# Shaping a nanobody against FlaG

How can a flexible loop grip a surface that mixes strands with loops, and greasy side chains with polar and charged ones? It must satisfy the polar groups it buries while fitting closely around the rest. That is the problem for a nanobody (VHH) facing flagellar protein FlaG from the TACK group, possibly represented here by a single domain.

Target sequence: MLAVVVPIGGVILSQGLGETNELNQRLITTGPETSNSLREDLIFEHIRFEPKSDTVTISIRNIGTIQTSVDKITVVKMDTQEVIFSQSNLASLMMIKDSGDISFKADLPNATPEEWQDSYYSNSEYKISIITGRGNFFDTIARPFNT

Starting nanobody: DVQLVESGGGLVQAGGSLRLSCAASGFTFSDYNMYWGRQAPGKGREWVSGIDDDGDIIAYASSVKGRFTISRDNAKNTLYLQMNNLKPEDTALYYCVKDPNKNVVIKFPHFPPGYWGQGTQVTVSS

Backbone model:
Amino acid sequence: MLAVVVPIGGVILSQGLGETNELNQRLITTGPETSNSLREDLIFEHIRFEPKSDTVTISIRNIGTIQTSVDKITVVKMDTQEVIFSQSNLASLMMIKDSGDISFKADLPNATPEEWQDSYYSNSEYKISIITGRGNFFDTIARPFNT
Amino acid sequence: DVQLVESGGGLVQAGGSLRLSCAASGFTFSDYNMYWGRQAPGKGREWVSGIDDDGDIIAYASSVKGRFTISRDNAKNTLYLQMNNLKPEDTALYYCVKDPNKNVVIKFPHFPPGYWGQGTQVTVSS
């Protein structure tokens, strides 16, 4: 896609005119939504890996200036790149200044009965990612039982 | 045709106990997370407690933790809330709520997701 070019002499190339019109329409249709996307901001306040369980609880806060929808969560074991949790279509609304928890069971094959306490899982780091309804991406890295 | 029918509310003295029940129909109860919400007079709806489909993940609002116990019986399609050491500030209309999400228990403070029942009144006198 060609960038918008300021014309000299008031003439835009025929190809540039068609693409310029399309770009202007995209800017018009995405302008307010792009500004709202820049107002989203989430922080991870705490990540808890429950002992003798496969449960993870993430605590987050909306510190942005607009409401945010949490739409997707993933958890990846960083040393192996295993995806141990993924859920889309959450559509879970956080108002400005809200804080809250999201809890789920990770996929920890061959870890029963110790689950998070199994050394294969507890001795690793995990990338926890949230994608919002506007498509923004927020992540953090956490380690089970970090003392 | 989701139906959630709450019962077990009533008038109770402070320090007392009540057990709420919610009979669920119109969906496969055992597939869904469930929670309790409440609405005090003149206030917005508030998330109280949540439980996942098999009862492994349980969460409580800080105001009720240690006093309330959520449970479910999937064979009877019934959700329960045991409320102990009740306080006047627990006075509210209590709602059973079906979570649209299956794999995640979400505790957000203002507009809990889901389909809400009609509620059962709990009144705690001082």

Every structure and binding outcome here comes from computation, not measurement. Residues are numbered sequentially along each chain, without an antibody numbering scheme. Each variant is compared with the parent sequence, the best design so far. The starting nanobody cannot be placed on the target with confidence.

## V105L

Does V105L, in the binder's CDR3, make it stick better in the model? Yes, predicted binding improves greatly. A credible complex appears, with L105 making a backbone-to-backbone hydrogen bond to target S103, as paired strands do. That bond does not use the side chain, so leucine's advantage is unexplained. This variant becomes the parent sequence.

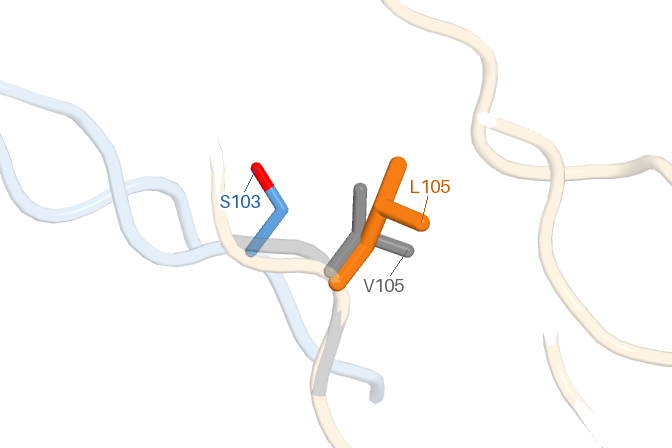
V105L near target S103, with the old side chain gray, the new one orange and target residues blue. The close-ups each come from a single predicted structure, whose polar contacts are dashed; only those that persist from model to model count as bonds in the text.

## D56E

If we make D56E in CDR2, do we lose predicted affinity? No, it is roughly kept. Both acids lie against target K105 and form a salt bridge with it, although the longer glutamate also approaches the like charge of target D54. With no clear gain, the parent sequence keeps D56.

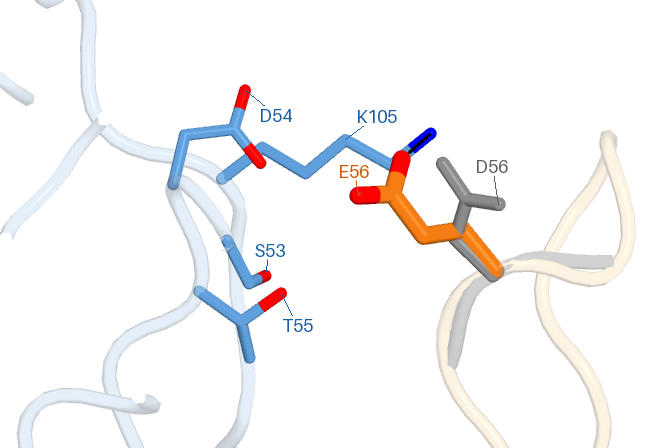
D56E with target D54, T55 and K105.

## F108W

Does F108W in CDR3 strengthen modelled binding? No, it stays about the same. F108 nestles among target I60, V70, S92, M94, G100 and I102. Tryptophan keeps all but V70 and hydrogen-bonds to the target's L93 backbone, while binder I106 loses S92. This largely hydrophobic patch seems to accept either aromatic side chain, and F108 stays.

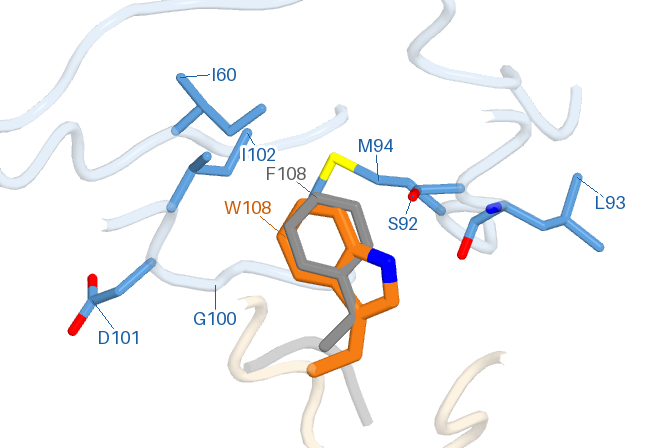
F108W with target I60, L93, M94 and I102.

## N103H

Is N103H in CDR3 predicted to make the binder stick better? No, binding stays roughly where it was. Asparagine rests against target F85 and hydrogen-bonds to Q87, whereas histidine only grazes these and nearby residues. The asparagine's contacts therefore appear dispensable, though the parent sequence is unchanged.

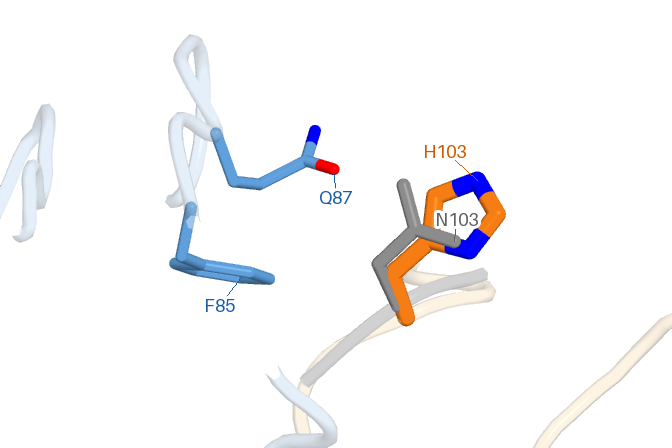
N103H with target F85 and Q87.

## F108V

Does F108V cost us affinity in the model? Yes, predicted affinity falls. Valine merely brushes the patch and no longer reaches target I60, V70 or I102, probably because it is too short. Elsewhere, binder N101 gains target L90 and binder N103 loses target F85. The mutation is dropped.

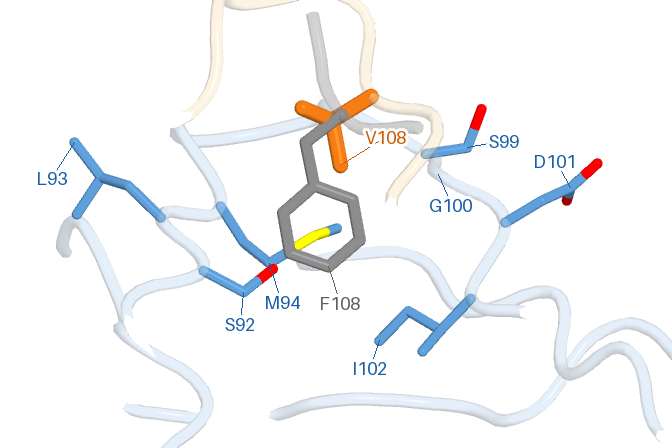
F108V with target S92, M94 and I102.

## N103P

Does N103P strengthen computed binding? No, it gets weaker. Proline sits against target Q87 but gives up the hydrogen bond and the F85 contact. Since histidine gives those up harmlessly, the likelier cause is proline's constrained backbone or missing amide hydrogen. N103 stays.

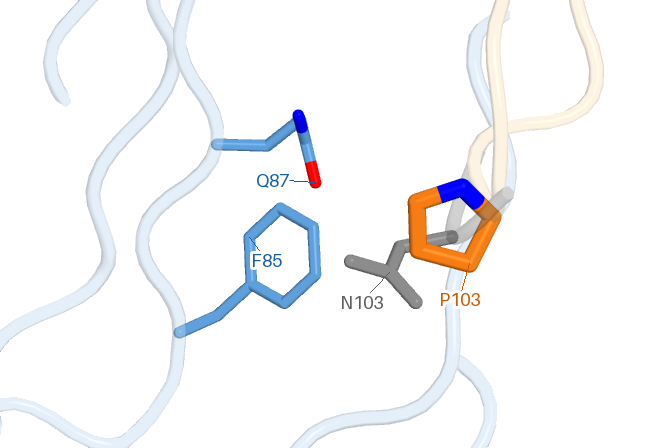
N103P with target F85 and Q87.

## L105Y

Should we expect L105Y to help the binder stick? No, predicted binding becomes far worse. Leucine's backbone pairs with target S103, but with tyrosine no reliable complex emerges at all. The bulky ring may be incompatible with this loop arrangement, and L105 is retained.

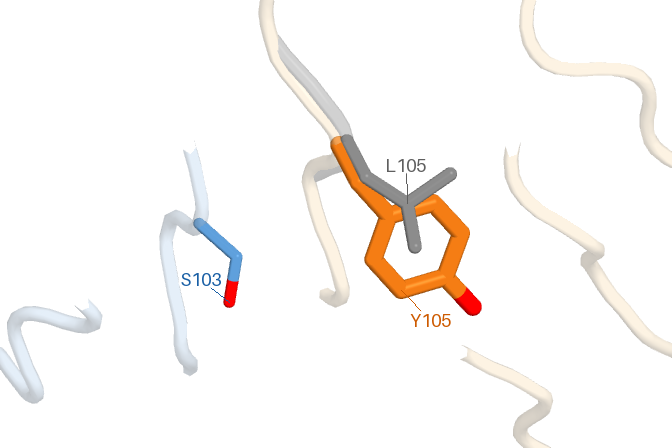
L105Y with target S103.

## F108I

If we make F108I, is modelled affinity lost? Yes, it falls. Isoleucine holds target S92 and M94 but lets go of I60, V70, G100 and I102. Being hydrophobic is apparently not enough without the reach of a ring, so F108 remains.

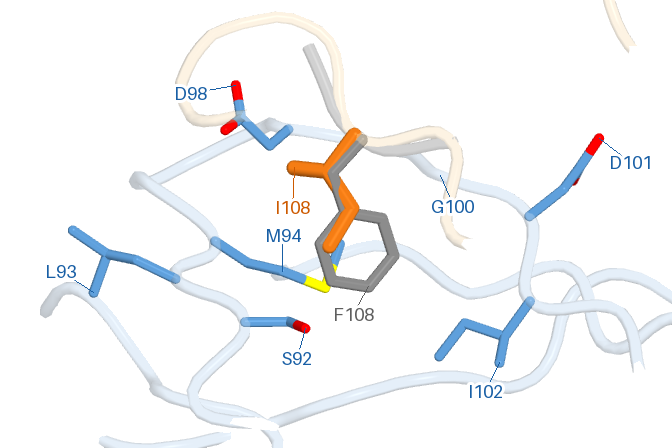
F108I with target S92, M94 and I102.

## I106F

Does I106F in CDR3 strengthen predicted binding? Yes, by a large margin. Isoleucine rests only on target S92, whereas phenylalanine adds V70, L90 and I102, plausibly covering hydrophobic surface that was underused. Binder N101 also settles against target L90 and A91 and hydrogen-bonds to the A91 backbone, although binder N103 loses target F85. The parent sequence now carries V105L+I106F.

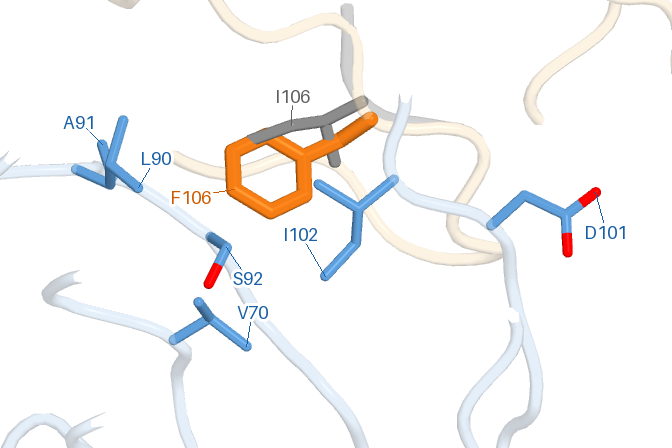
I106F with target V70, L90, S92 and I102.

## K102A

Does K102A in CDR3 give a binder predicted to stick better? No, it is much worse. Lysine only skims target Q87 and L90, and alanine makes no lasting contact. The larger losses lie elsewhere: binder N101 releases target A91, hydrogen bond included, and binder H110 leaves target L93. Lysine may support the loop's shape, and it is kept.

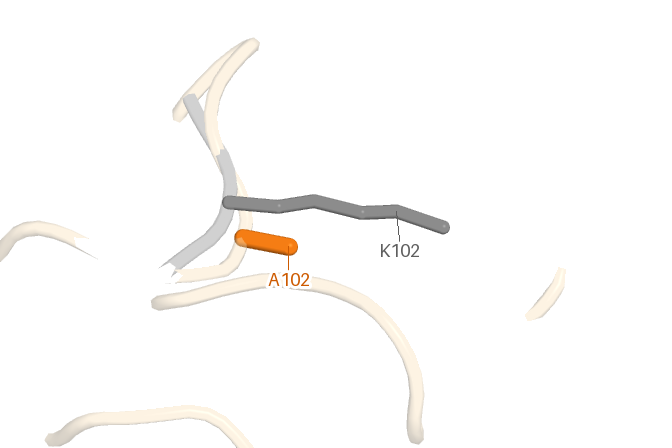
K102A, with no target residue close enough to be drawn.

## K102P

Do we give up computed affinity with K102P? Yes, it falls steeply. Proline lacks even lysine's light touch on the target. Binder N101 shifts its hydrogen bond from the backbone of target A91 to that of L90, and binder F106 loses target V70. This again suggests an indirect role for K102, which stays.

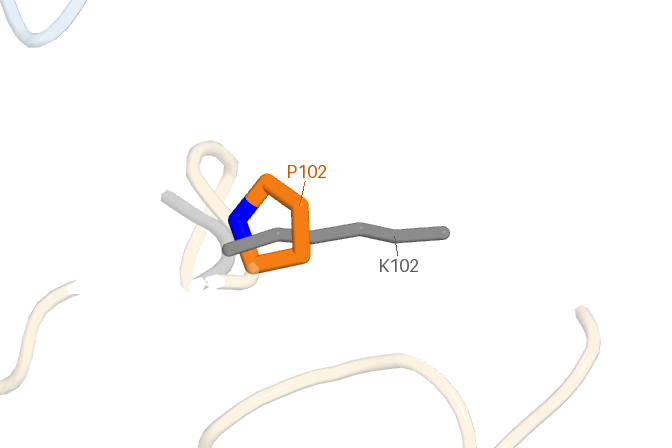
K102P, with no target residue close enough to be drawn.

## L105V

Does L105V strengthen binding in the model? No, predicted binding gets far weaker. Valine makes the same backbone hydrogen bond to target S103, so the contacts do not explain the drop. Leucine's particular shape may suit the loop better than either valine's or tyrosine's, and the parent sequence keeps it.

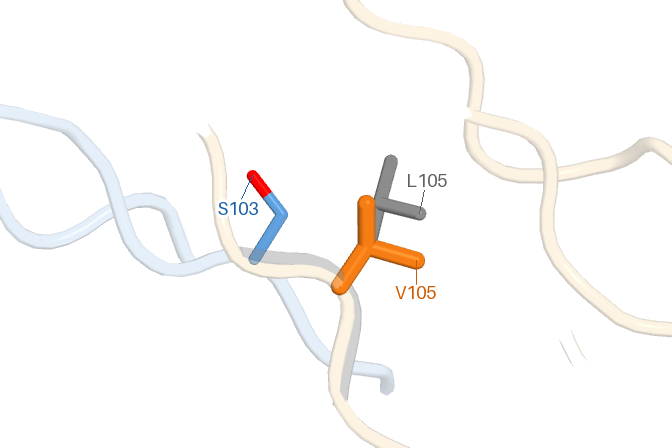
L105V with target S103.

## P100E

Would P100E in CDR3 make the modelled binder stick better? No, predicted binding is far worse. Proline just grazes target A91, and glutamate finds no stable partner. Binder N101 loses its hold on A91, and binder F106 loses target V70. Proline's rigidity may position these residues, so P100 stays.

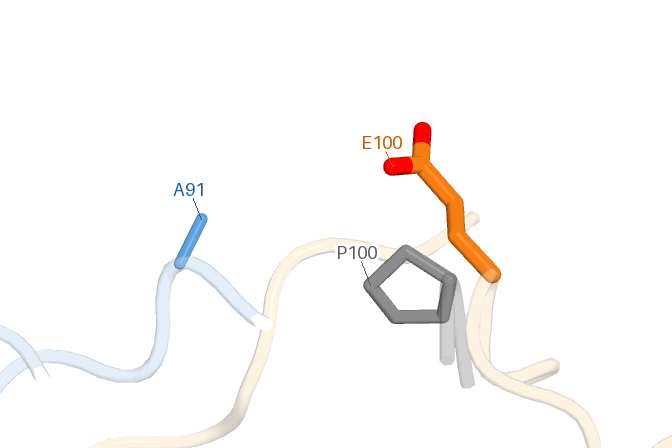
P100E with target A91.

## F108M

If we make F108M, does predicted affinity suffer? Yes, it falls sharply. Methionine still reaches target I60, M94, G100 and I102 but loses S92, while binder H110 loses target L93. With so much contact preserved, the likely lesson is that a flexible chain cannot replace a flat, rigid ring. F108 is retained.

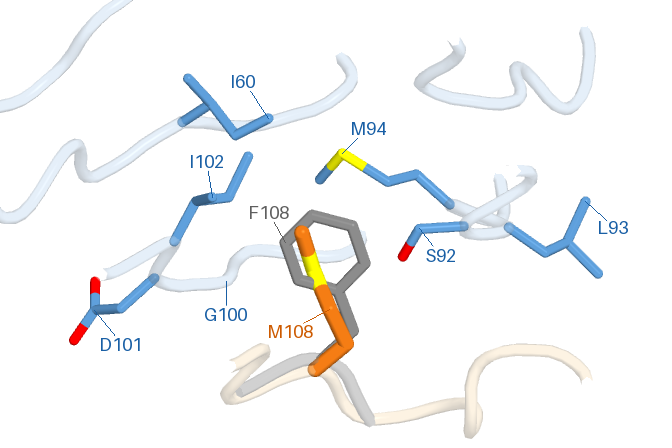
F108M with target I60, S92, M94 and I102.

## P109I

Is P109I in CDR3 expected to strengthen binding? No, modelled binding gets much weaker. Proline lies against target D98, whereas isoleucine only brushes S99. Binder P113 gains target S92, but binder H110 loses target L93. Proline probably sets the loop's path here, and it stays.

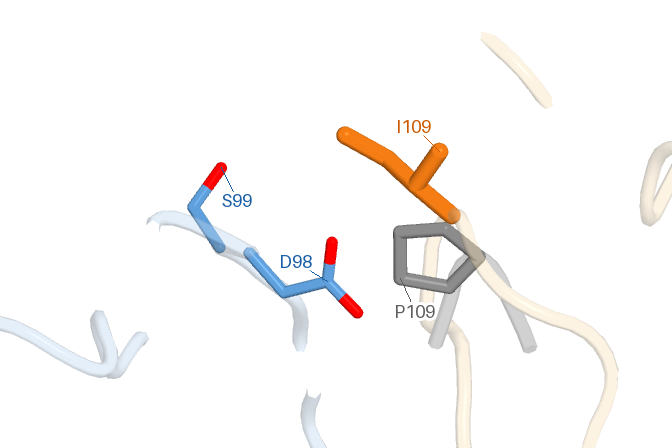
P109I with target D98 and S99.

## K107Y

Does K107Y in CDR3 make the binder stick better in the prediction? No, it does far worse. Both residues lie against target D101 and hydrogen-bond to it backbone to backbone. However, binder N101 loses its grip on target A91, and binder F108 loses target S92. The ring may displace the loop, or lysine's charge may suit the acidic neighbor better. K107 is kept.

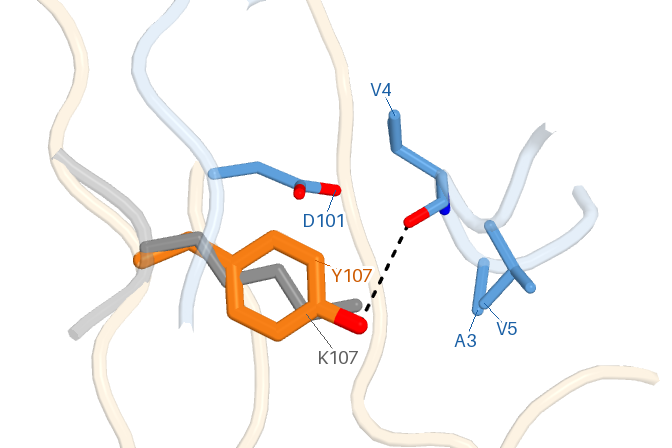
K107Y with target A3, V4, V5 and D101.

## What the target asks of a binder

The best design overall is V105L+I106F, with a confidently modelled interface and far better predicted binding than the start.

Final nanobody: DVQLVESGGGLVQAGGSLRLSCAASGFTFSDYNMYWGRQAPGKGREWVSGIDDDGDIIAYASSVKGRFTISRDNAKNTLYLQMNNLKPEDTALYYCVKDPNKNVLFKFPHFPPGYWGQGTQVTVSS

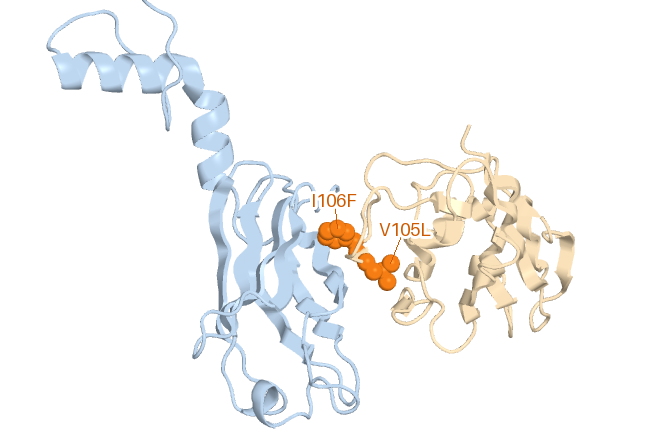
The final complex, with the target pale blue, the binder pale orange and the side chains that differ from the start as orange spheres.

The predictions favor a CDR3 that pairs with the target's strand, through the backbones of binder L105 and K107 at target S103 and D101, and lays aromatic rings on the adjacent hydrophobic surface. Binder position 106 does well with phenylalanine against target V70, L90 and I102. Position 108 takes phenylalanine or tryptophan against target I60, M94 and I102, while valine, isoleucine and methionine all fall short.

Around this core, binder N101 hydrogen-bonds to the backbone of target A91, and binder H110 hydrogen-bonds to target D98. In CDR2, D52, D54 and D56 form salt bridges with target K105. Glutamate is tolerated at binder position 56, as is histidine at 103.

The predictions argue against proline at binder position 103, valine or tyrosine at 105, and tyrosine at 107. They also favor keeping binder P100, K102 and P109, which make little direct contact but appear to hold the loop in shape.